The target was a DUF1652 domain-containing protein from Pseudomonas.

Target sequence: MPTRFEAARTLIESSFTPFDCKCTLERDSFSVRIYDATDDMTHLVVTGIPLFKLDTPSGAQQVVDEIRAELAMTRLSSAGALSSF

Starting sequence of the 94-residue minibinder: MKRNILFIRNYFSGLPEEAREKVREIASEYGIEVDEIRVSFIYDKKRKKLLVIFYEGNDNPIFIEKLDVDFDFEKVDEEILEFVERLKEYLKRR

Modelled complex:
């Protein structure tokens, strides 16, 4: 049986196709890196995600949903702010 | 039309220890929940433009910094202390 983190990693790492995704475990948190493996270009890193978020049955999917929402919000904010440069 | 944009988002527990200490001080002084503090680095690699945003919560930006720099995202932990200090100075002045 995979650990709770290992099961969550599997779900998270498969949720961002066609981009590649890698989760890295720390002591009480983990990070998510979303990148293009063909040129090793990182598109997003989220660090410091508390491991306790994975304590519920739907925790991994909630992390995925939150990251997707953050990507959408960051894209909207950056489009306005970067255009003003 | 394709941009090389990098997004880095740090939850409080993902900040370096020194940055966490400073953020706790700021949060205590200005009534901000530390667990609600997040920082995003949004970098347009082609244009060499960096946007740094501190949030209180998911969608409440409290400090925005725009820079023309050649930013190295692998050094974000080293850079974040400077931006925490800038947040402190901003909140002190408003």
């Amino acid at each position: 049986m995979p650990t709770r983190f290992e099961a969550a990693r599997t779900l998270i790492e498969s949720s961002f196709t066609p981009f590649d995704c890698k989760c890295t475990l720390e002591r009480d948190s983990f990070s998510v890196r979303i990148y293009d493996a063909t040129d090793d270009m990182t598109h997003l890193v989220v660090t410091g995600i508390p491991l306790f978020k994975l304590d519920t049955p739907s925790g991994a999917q909630q992390v995925v949903d939150e990251i997707r929402a953050e990507l959408a919000m960051t894209r909207l904010s950056s489009a306005g702010a970067l255009s003003s440069f | 039309m394709k941009r090389n944009i990098l997004f880095i988002r740090n939850y409080f527990s993902g900040l370096p220890e020194e940055a966490r200490e400073k953020v706790r001080e700021i949060a205590s002084e200005y009534g901000i929940e530390v667990d609600e503090i997040r920082v995003s680095f949004i970098y347009d690699k082609k244009r060499k433009k960096l946007l740094v945003i501190f949030y209180e919560g998911n969608d409440n930006p409290i400090f925005i910094e725009k820079l023309d720099v050649d930013f190295d995202f692998e050094k974000v932990d080293e850079e974040i202390l400077e931006f925490v200090e800038r947040l402190k100075e901003y909140l002190k002045r408003r």

All structures and binding outcomes here were computed, with no affinity measurements behind them.

Summary for K49Y with L51I: a neutral change in predicted binding, so the starting design remained the incumbent, the best design so far and the parent of the next variant. In the binder's third strand, Lys49 had rested against the target's Phe85. Tyr49 lay against the target's Leu82 instead, as did Ile51, whose predecessor had no steady contact. One nonpolar contact apparently substituted for another.

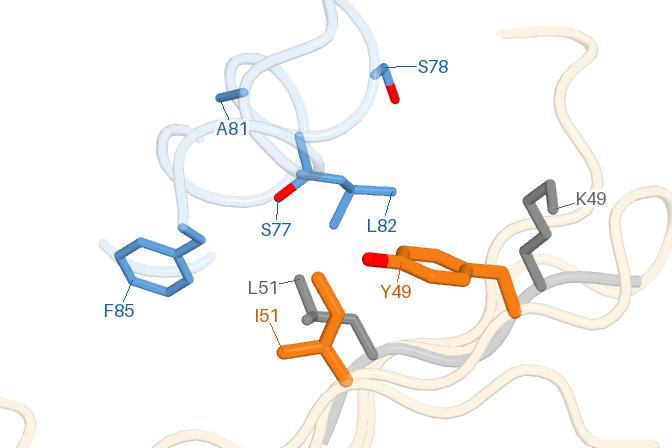
K49Y and L51I near target Leu82 and Phe85, with old side chains gray, new ones orange and target residues blue. Throughout, dashed lines are the polar contacts of just the one model drawn; some don't hold up in repeat predictions, and the text doesn't count them.

Once M1S, F7Q and S13T were made, the modelled interaction was greatly strengthened, and this variant became the incumbent. In the binder's first strand, Gln7 preserved Phe7's backbone hydrogen bonds to the target's His43 and Val45 and its packing against Leu44 and Thr74. It added hydrogen bonds to the target's Glu70, including its backbone, which a phenyl ring cannot offer. The binder's loop residue Thr13 bonded to the backbone of target Gly48, and its Arg9 gained a salt bridge to target Glu66. Position 1 made no steady contact either way. The new polar links probably helped, though no swap was tested alone.

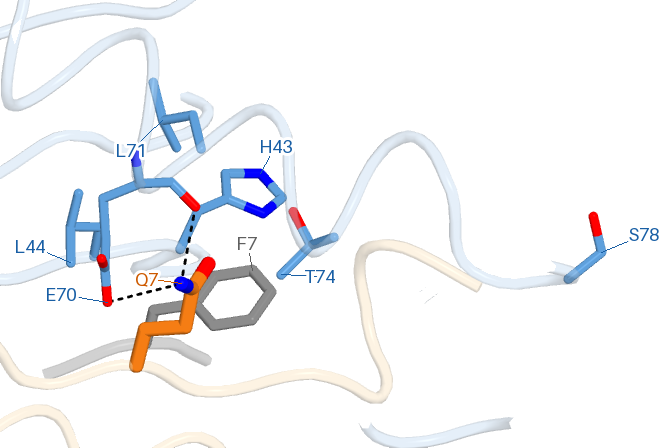
F7Q among target His43, Leu44, Glu70 and Thr74.

Introduced together, Y11W and G14Y were a major setback for predicted binding. The binder's Tyr11, in the first strand, had nestled against the target's Val46, Gly48, Ile49, Pro50, Lys53 and Glu66, hydrogen-bonding to the last. Its loop residue Gly14 had only grazed target Thr47 and Gly48. The variant could not be placed reliably; added bulk at either position may have been responsible.

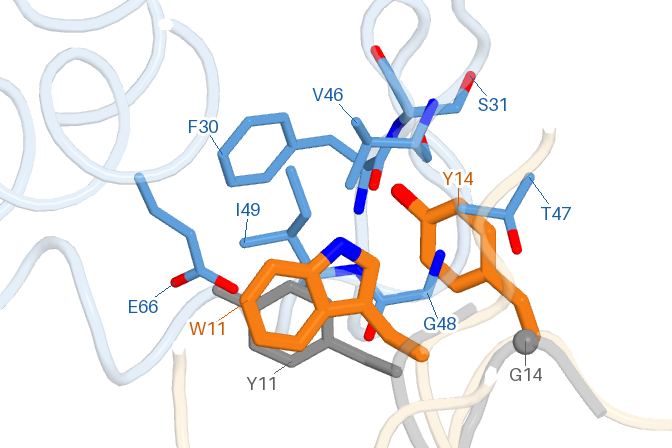
Y11W and G14Y laid onto the earlier design's pose, near target Thr47, Gly48, Ile49 and Glu66.

It seemed from the prediction that the Q7L, N58E variant bound far less strongly than the incumbent. Binder Leu7 still lay against the target's Leu44 and Thr74, but the hydrogen bonds to Glu70 and His43 were gone. In a binder loop, Asn58 had touched target Glu66, whereas Glu58 made no steady contact, perhaps repelled by the like charge. The binder's Arg9 also lost its salt bridge to Glu66.

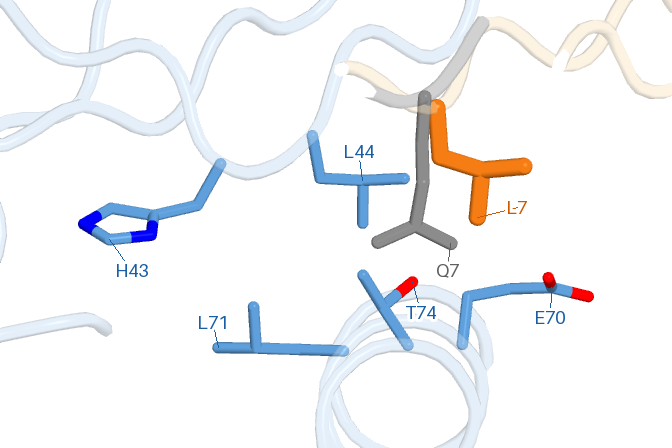
Q7L beside target His43, Leu44, Glu70 and Thr74.

Against the target, the Y11L, I42L form was predicted to perform much worse than the incumbent. No dependable pose emerged. Leucine lacks the broad ring and hydroxyl with which binder Tyr11 had engaged the target, a plausible cause. However, the second swap also reshaped Ile42, a second-strand residue that had leaned on the target's Met73 and Leu82.

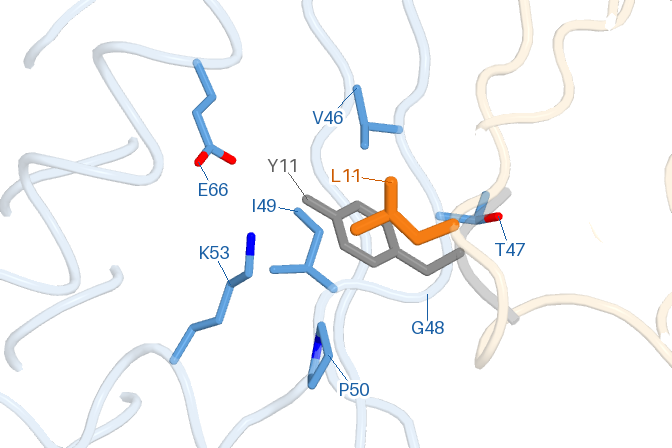
Y11L near target Val46, Ile49, Pro50, Lys53 and Glu66.

The R9A, L50F variant's affinity was estimated to be far lower than the incumbent's, and its placement was uncertain. Arg9, in the binder's first strand, had lain across the target's Val46 and formed salt bridges with both Glu66 and Glu70. Alanine has neither that reach nor that charge. Third-strand Leu50 had hardly met the target, making the lost arginine the likelier cause.

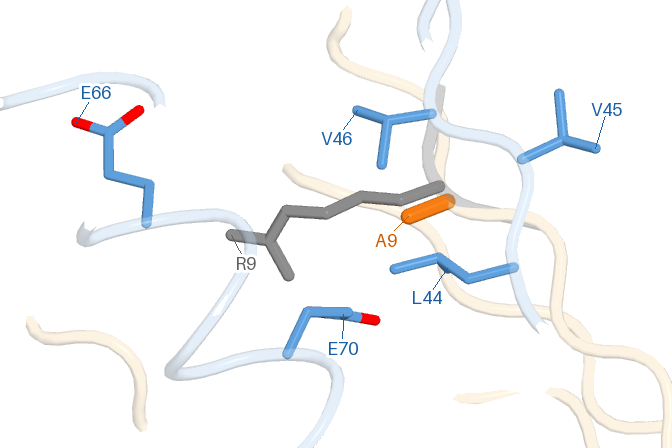
R9A near target Val46, Glu66 and Glu70.

Summary for L6F, I8Y and L51M: a large predicted setback. The binder's first-strand Leu6 and Ile8 had only brushed the target. Phe6 now pressed on the target's Thr42 and Val45, and Tyr8 on Val45 and Thr47, while Met51 kept the contact with target Leu82. Meanwhile binder Ile5 left target Thr74, and binder Arg9 left target Glu66. The rings may have gained their contacts by nudging the strand away from better ones.

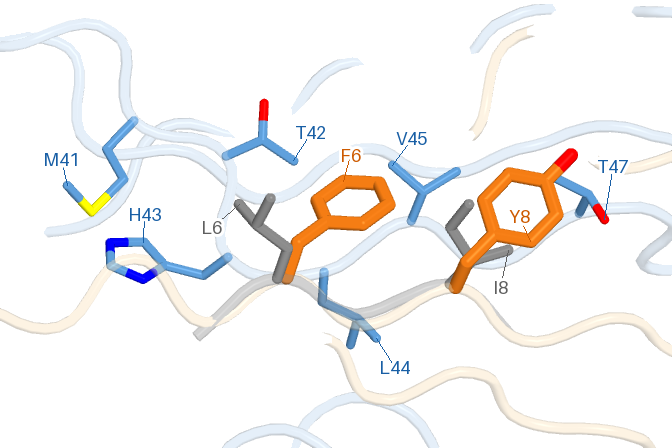
L6F and I8Y beside target Thr42, Val45 and Thr47.

Once I42E, D44G and N58H were made, the computed interaction was severely undermined, leaving no trustworthy pose. Binder Glu42 put a charge where isoleucine had met the target's nonpolar Met73 and Leu82. Glycine in place of Asp44, which had scarcely touched the target, could have loosened the second strand. His58 altered a residue that had rested on target Glu66. These effects could not be separated.

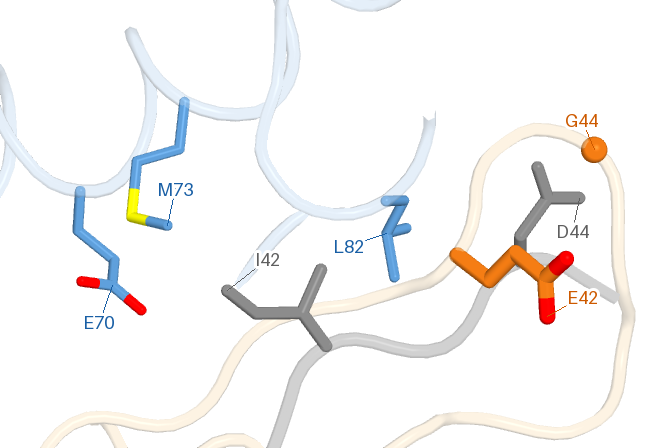
I42E and D44G laid onto the earlier design's pose, near target Glu70, Met73 and Leu82.

Introduced into the incumbent, R9K and K66F were a substantial setback for expected binding. Binder Lys9 retained the backbone bonds and the salt bridge to target Glu70, but no longer engaged Val46 or Glu66. The binder's Arg38 lost its bridge to target Glu66 too. In the fourth strand, Phe66 kept the contact with target Phe85 but gave up a hydrogen bond to Ser84. Arginine's broad, forked tip may span two glutamates in a way that lysine's single amine cannot.

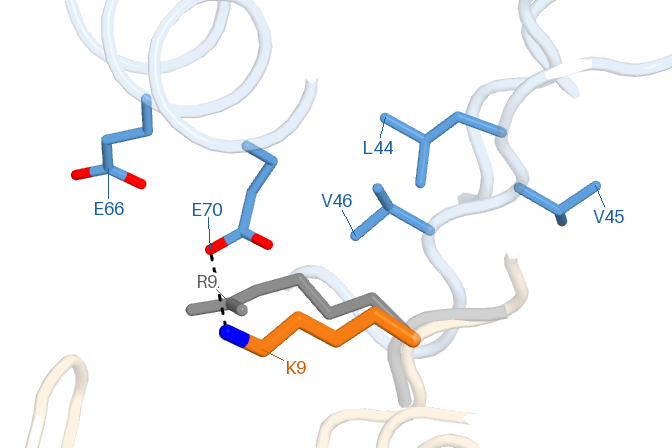
R9K near target Val46, Glu66 and Glu70.

It seemed that the N10H, N58T variant bound more strongly than the incumbent in the prediction, and both swaps were carried forward. In the binder's first strand, His10 kept asparagine's hydrogen bond to target Thr47 and also laid its ring against that residue. Binder Thr58 touched target Glu66 as before. Gln7 lost one hydrogen bond to target Glu70 but kept the one to its backbone. The added packing at position 10 was a plausible source of the gain.

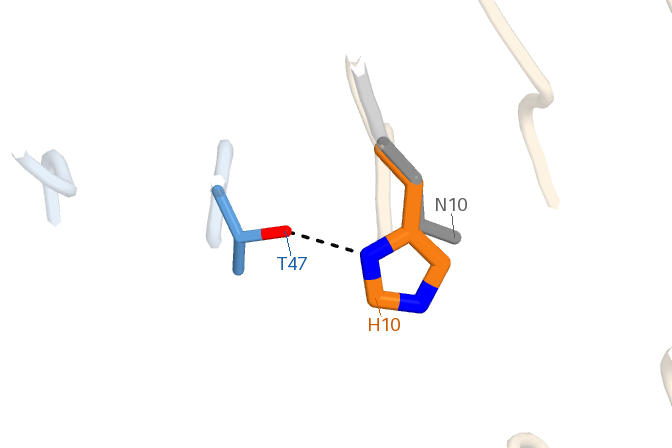
N10H beside target Thr47.

Against the target, the G14Y, K66V form fared far worse than the incumbent in the modelling, with no reliable placement. Binder Lys66 had rested on target Phe85, while Gly14 had sat at the fringe of target Thr47 and Gly48. Both variants so far with Tyr14 had failed to settle, suggesting that this loop needed glycine's small size or flexibility.

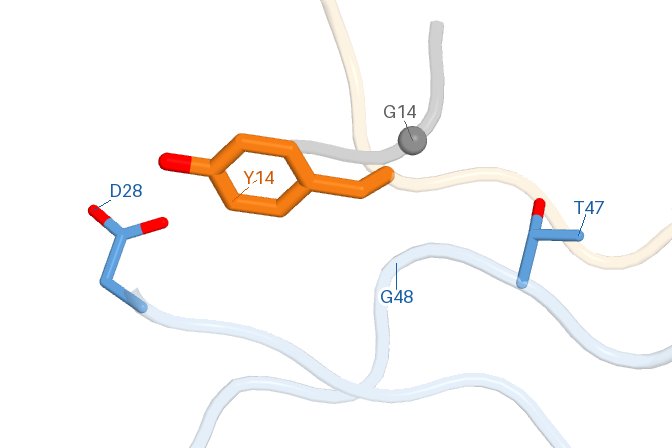
G14Y near target Asp28, Thr47 and Gly48.

The I8W, D44L variant's affinity was estimated to fall well below the incumbent's. Binder Trp8 reached the target's Val45 and Thr47, and Leu44 reached Leu82, all previously marginal contacts at best. But the binder's Ile5 came off target Thr74, Gln7 lost its bond to the Glu70 backbone, and Arg9 stopped packing against Glu66. As with tyrosine, a large ring at position 8 may have unseated its neighbours.

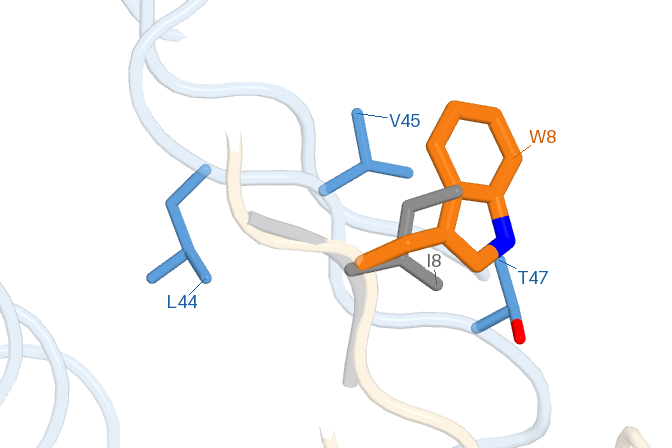
I8W beside target Leu44, Val45 and Thr47.

Summary for R3T, H10Q and R38T: a marked drop in predicted binding. Position 3, in the binder's opening loop, went from no steady contact to skimming target Met41 and His43. Gln10 lost histidine's hydrogen bond and packing with target Thr47. Second-strand Thr38 gave up arginine's salt bridge to target Glu66, and binder Arg9 lost its own. These losses apparently outweighed any relief from removing a positive charge near the target's Lys53.

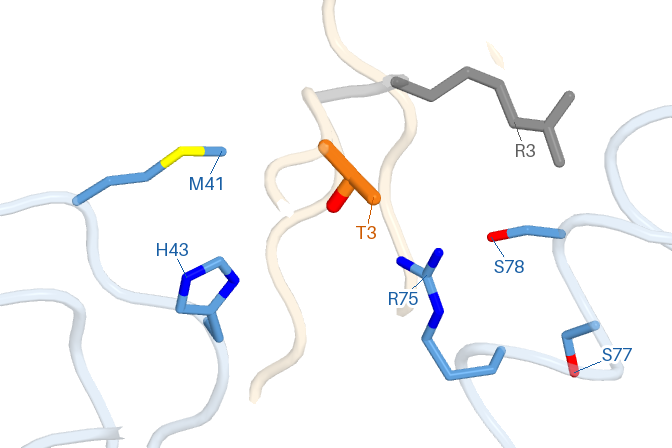
R3T near target Met41, His43 and Arg75.

Once L6Q and L51F were made, the modelled interaction stayed about as strong as the incumbent's, and neither swap was kept. Binder Gln6 grazed the target's Thr42 and His43 just as leucine had, and Phe51 kept the contact with target Leu82. Packing on target Phe85 passed from the binder's Lys49 and Lys66 to its Ile64. These peripheral contacts appeared interchangeable.

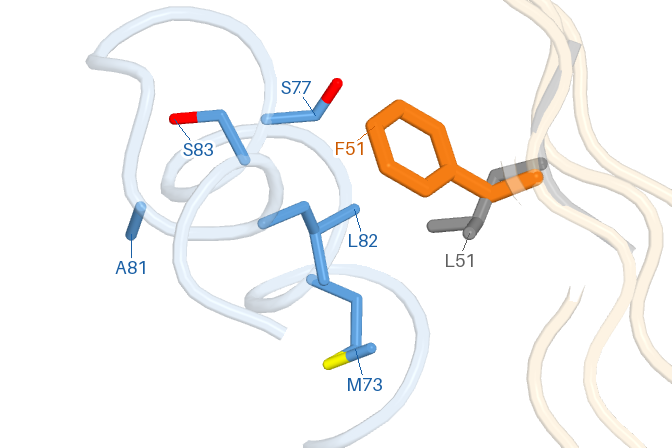
L51F near target Met73, Ala81 and Leu82.

Introduced together, R9E, D35P and L50M were a serious setback for computed binding. Binder Glu9 kept the backbone bonds to target Val45 and Thr47, but lost both salt bridges and placed a negative charge beside target Glu70. Pro35 gave up the loop's contact with target Phe52, and Met50 lost a faint one with Phe85. Charge reversal was the most obvious explanation, consistent with the other swaps at position 9.

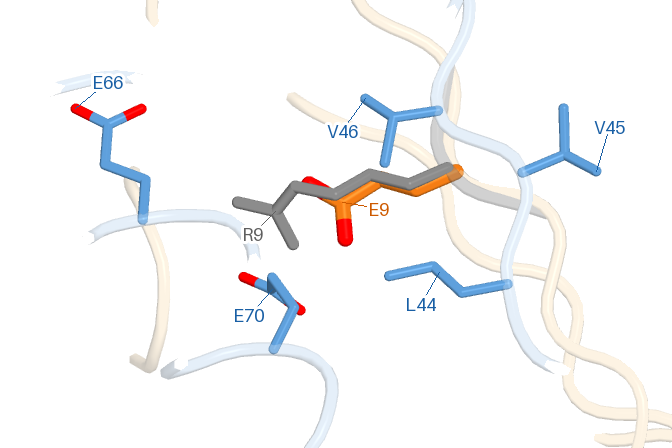
R9E near target Val46, Glu66 and Glu70.

It seemed from the calculation that the K49I, K66V variant bound about as strongly as the incumbent, which stayed in place. Binder Ile49 no longer reached target Phe85, while Val66 still did. Neither lysine appeared essential. That Val66 was tolerated here also pointed to G14Y as the cause of their earlier joint result.

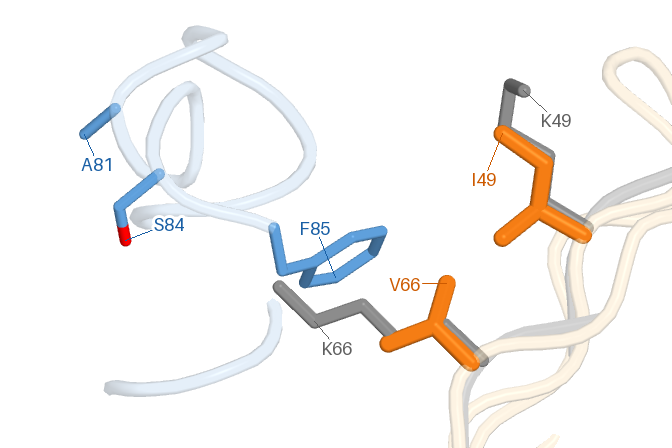
K49I and K66V near target Ala81, Ser84 and Phe85.

Against the target, the Q7L, K66R, F73L form was expected to perform far worse than the incumbent. Binder Leu7 kept both backbone bonds and packed against the target's Leu44, Glu70 and Thr74, but could not make glutamine's hydrogen bonds to the last two. Arg66 still touched target Phe85, and the binder's loop position 73 had no steady contact either way. Both Leu7 variants had fared badly, suggesting that this site wanted a polar tip, though Leu73 might also have disturbed the binder's fold.

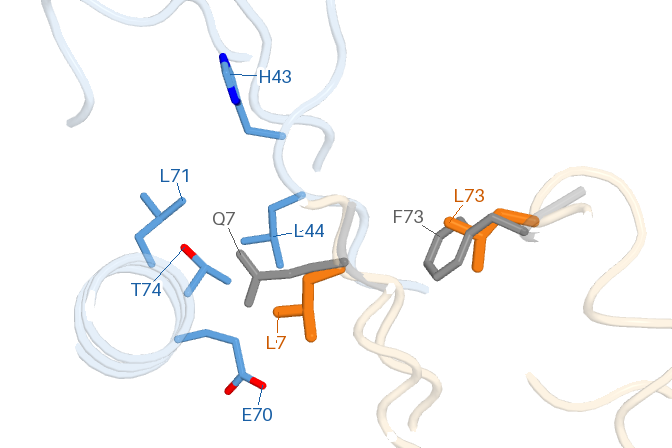
Q7L and F73L, shown with target Leu44, Glu70 and Thr74.

The K2N, K45R variant's affinity was estimated to be higher than the incumbent's, and it took over. Both binder loop positions had lacked steady contacts, and even now Asn2 only skimmed the target's His43 and Arg75, and Arg45 its Met41. The clearer change was at the binder's unaltered Arg3, which formed salt bridges with target Asp36 and Asp39. The swaps may have helped indirectly by repositioning the opening loop.

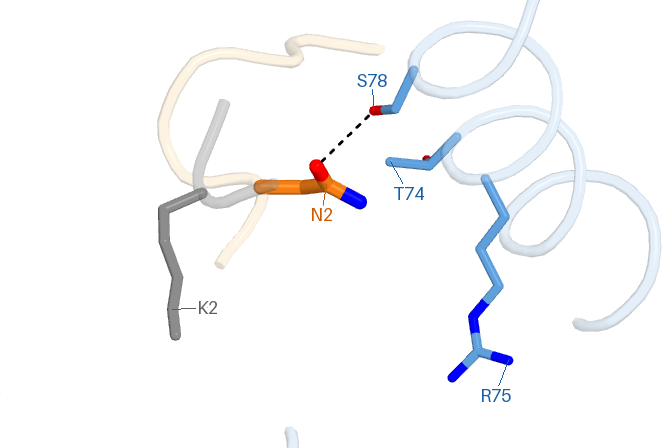
K2N near target Thr74, Arg75 and Ser78, with the old binder laid onto the new pose.

Summary for R3Y with R47K: a setback in predicted binding. Binder Tyr3 rested on target His43, giving up arginine's salt bridges to Asp36 and Asp39 and its packing on Met41. In another binder loop, Lys47 lost only a glancing contact with target Ser83. The missing charge pairs were the likelier cause.

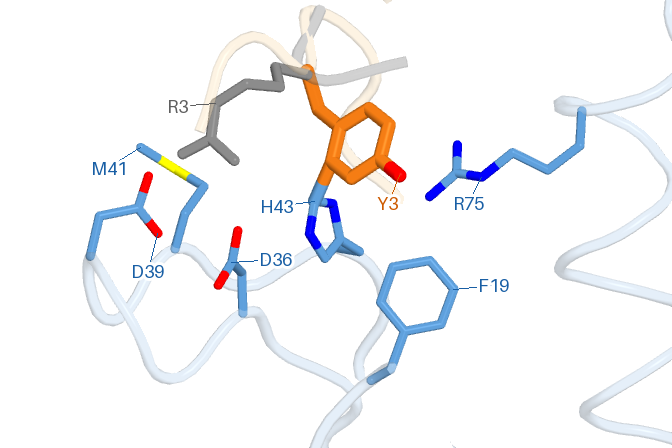
R3Y near target Asp36, Asp39, Met41 and His43.

The best design overall was therefore the K2N, K45R variant, which also carried M1S, F7Q, N10H, S13T and N58T. It had a confidently modelled interface and was predicted to bind far better than the starting design.

Final sequence: SNRNILQIRHYFTGLPEEAREKVREIASEYGIEVDEIRVSFIYDRKRKKLLVIFYEGTDNPIFIEKLDVDFDFEKVDEEILEFVERLKEYLKRR

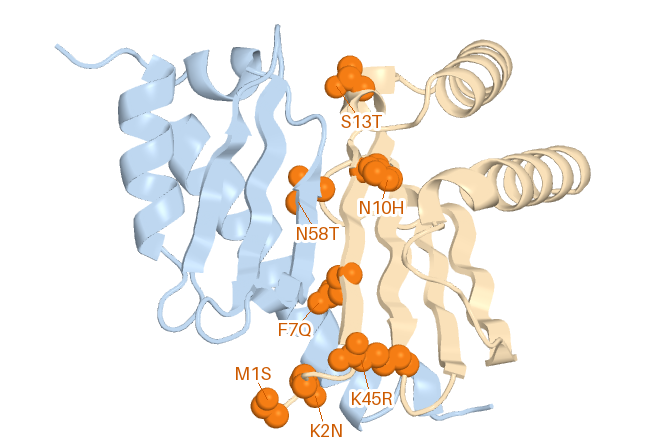
The final complex, with the target pale blue, the binder pale orange and side chains that differ from the start as orange spheres.

The predictions favored a binder whose first strand paired, through the backbones of positions 7, 9 and 11, with the target's His43, Val45 and Thr47. On that strand they favored glutamine at 7 to bond with target Glu70, arginine at 9 to bridge Glu66 and Glu70, histidine at 10 against Thr47, and tyrosine at 11 to cover the stretch from Val46 to Pro50 and bond with Glu66. Support came from binder Arg3 at target Asp36 and Asp39, Thr13 at Gly48, Arg38 at Glu66, and nonpolar Ile42 at Met73.

Binder positions 49, 51 and 66, near the target's tail, tolerated several substitutions without predicted gain. Although swaps always came in combination, the predictions argued against leucine at 7, large rings at 8 or 14, replacing Arg9 or Tyr11, and acidic side chains facing the target's Glu66 and Glu70.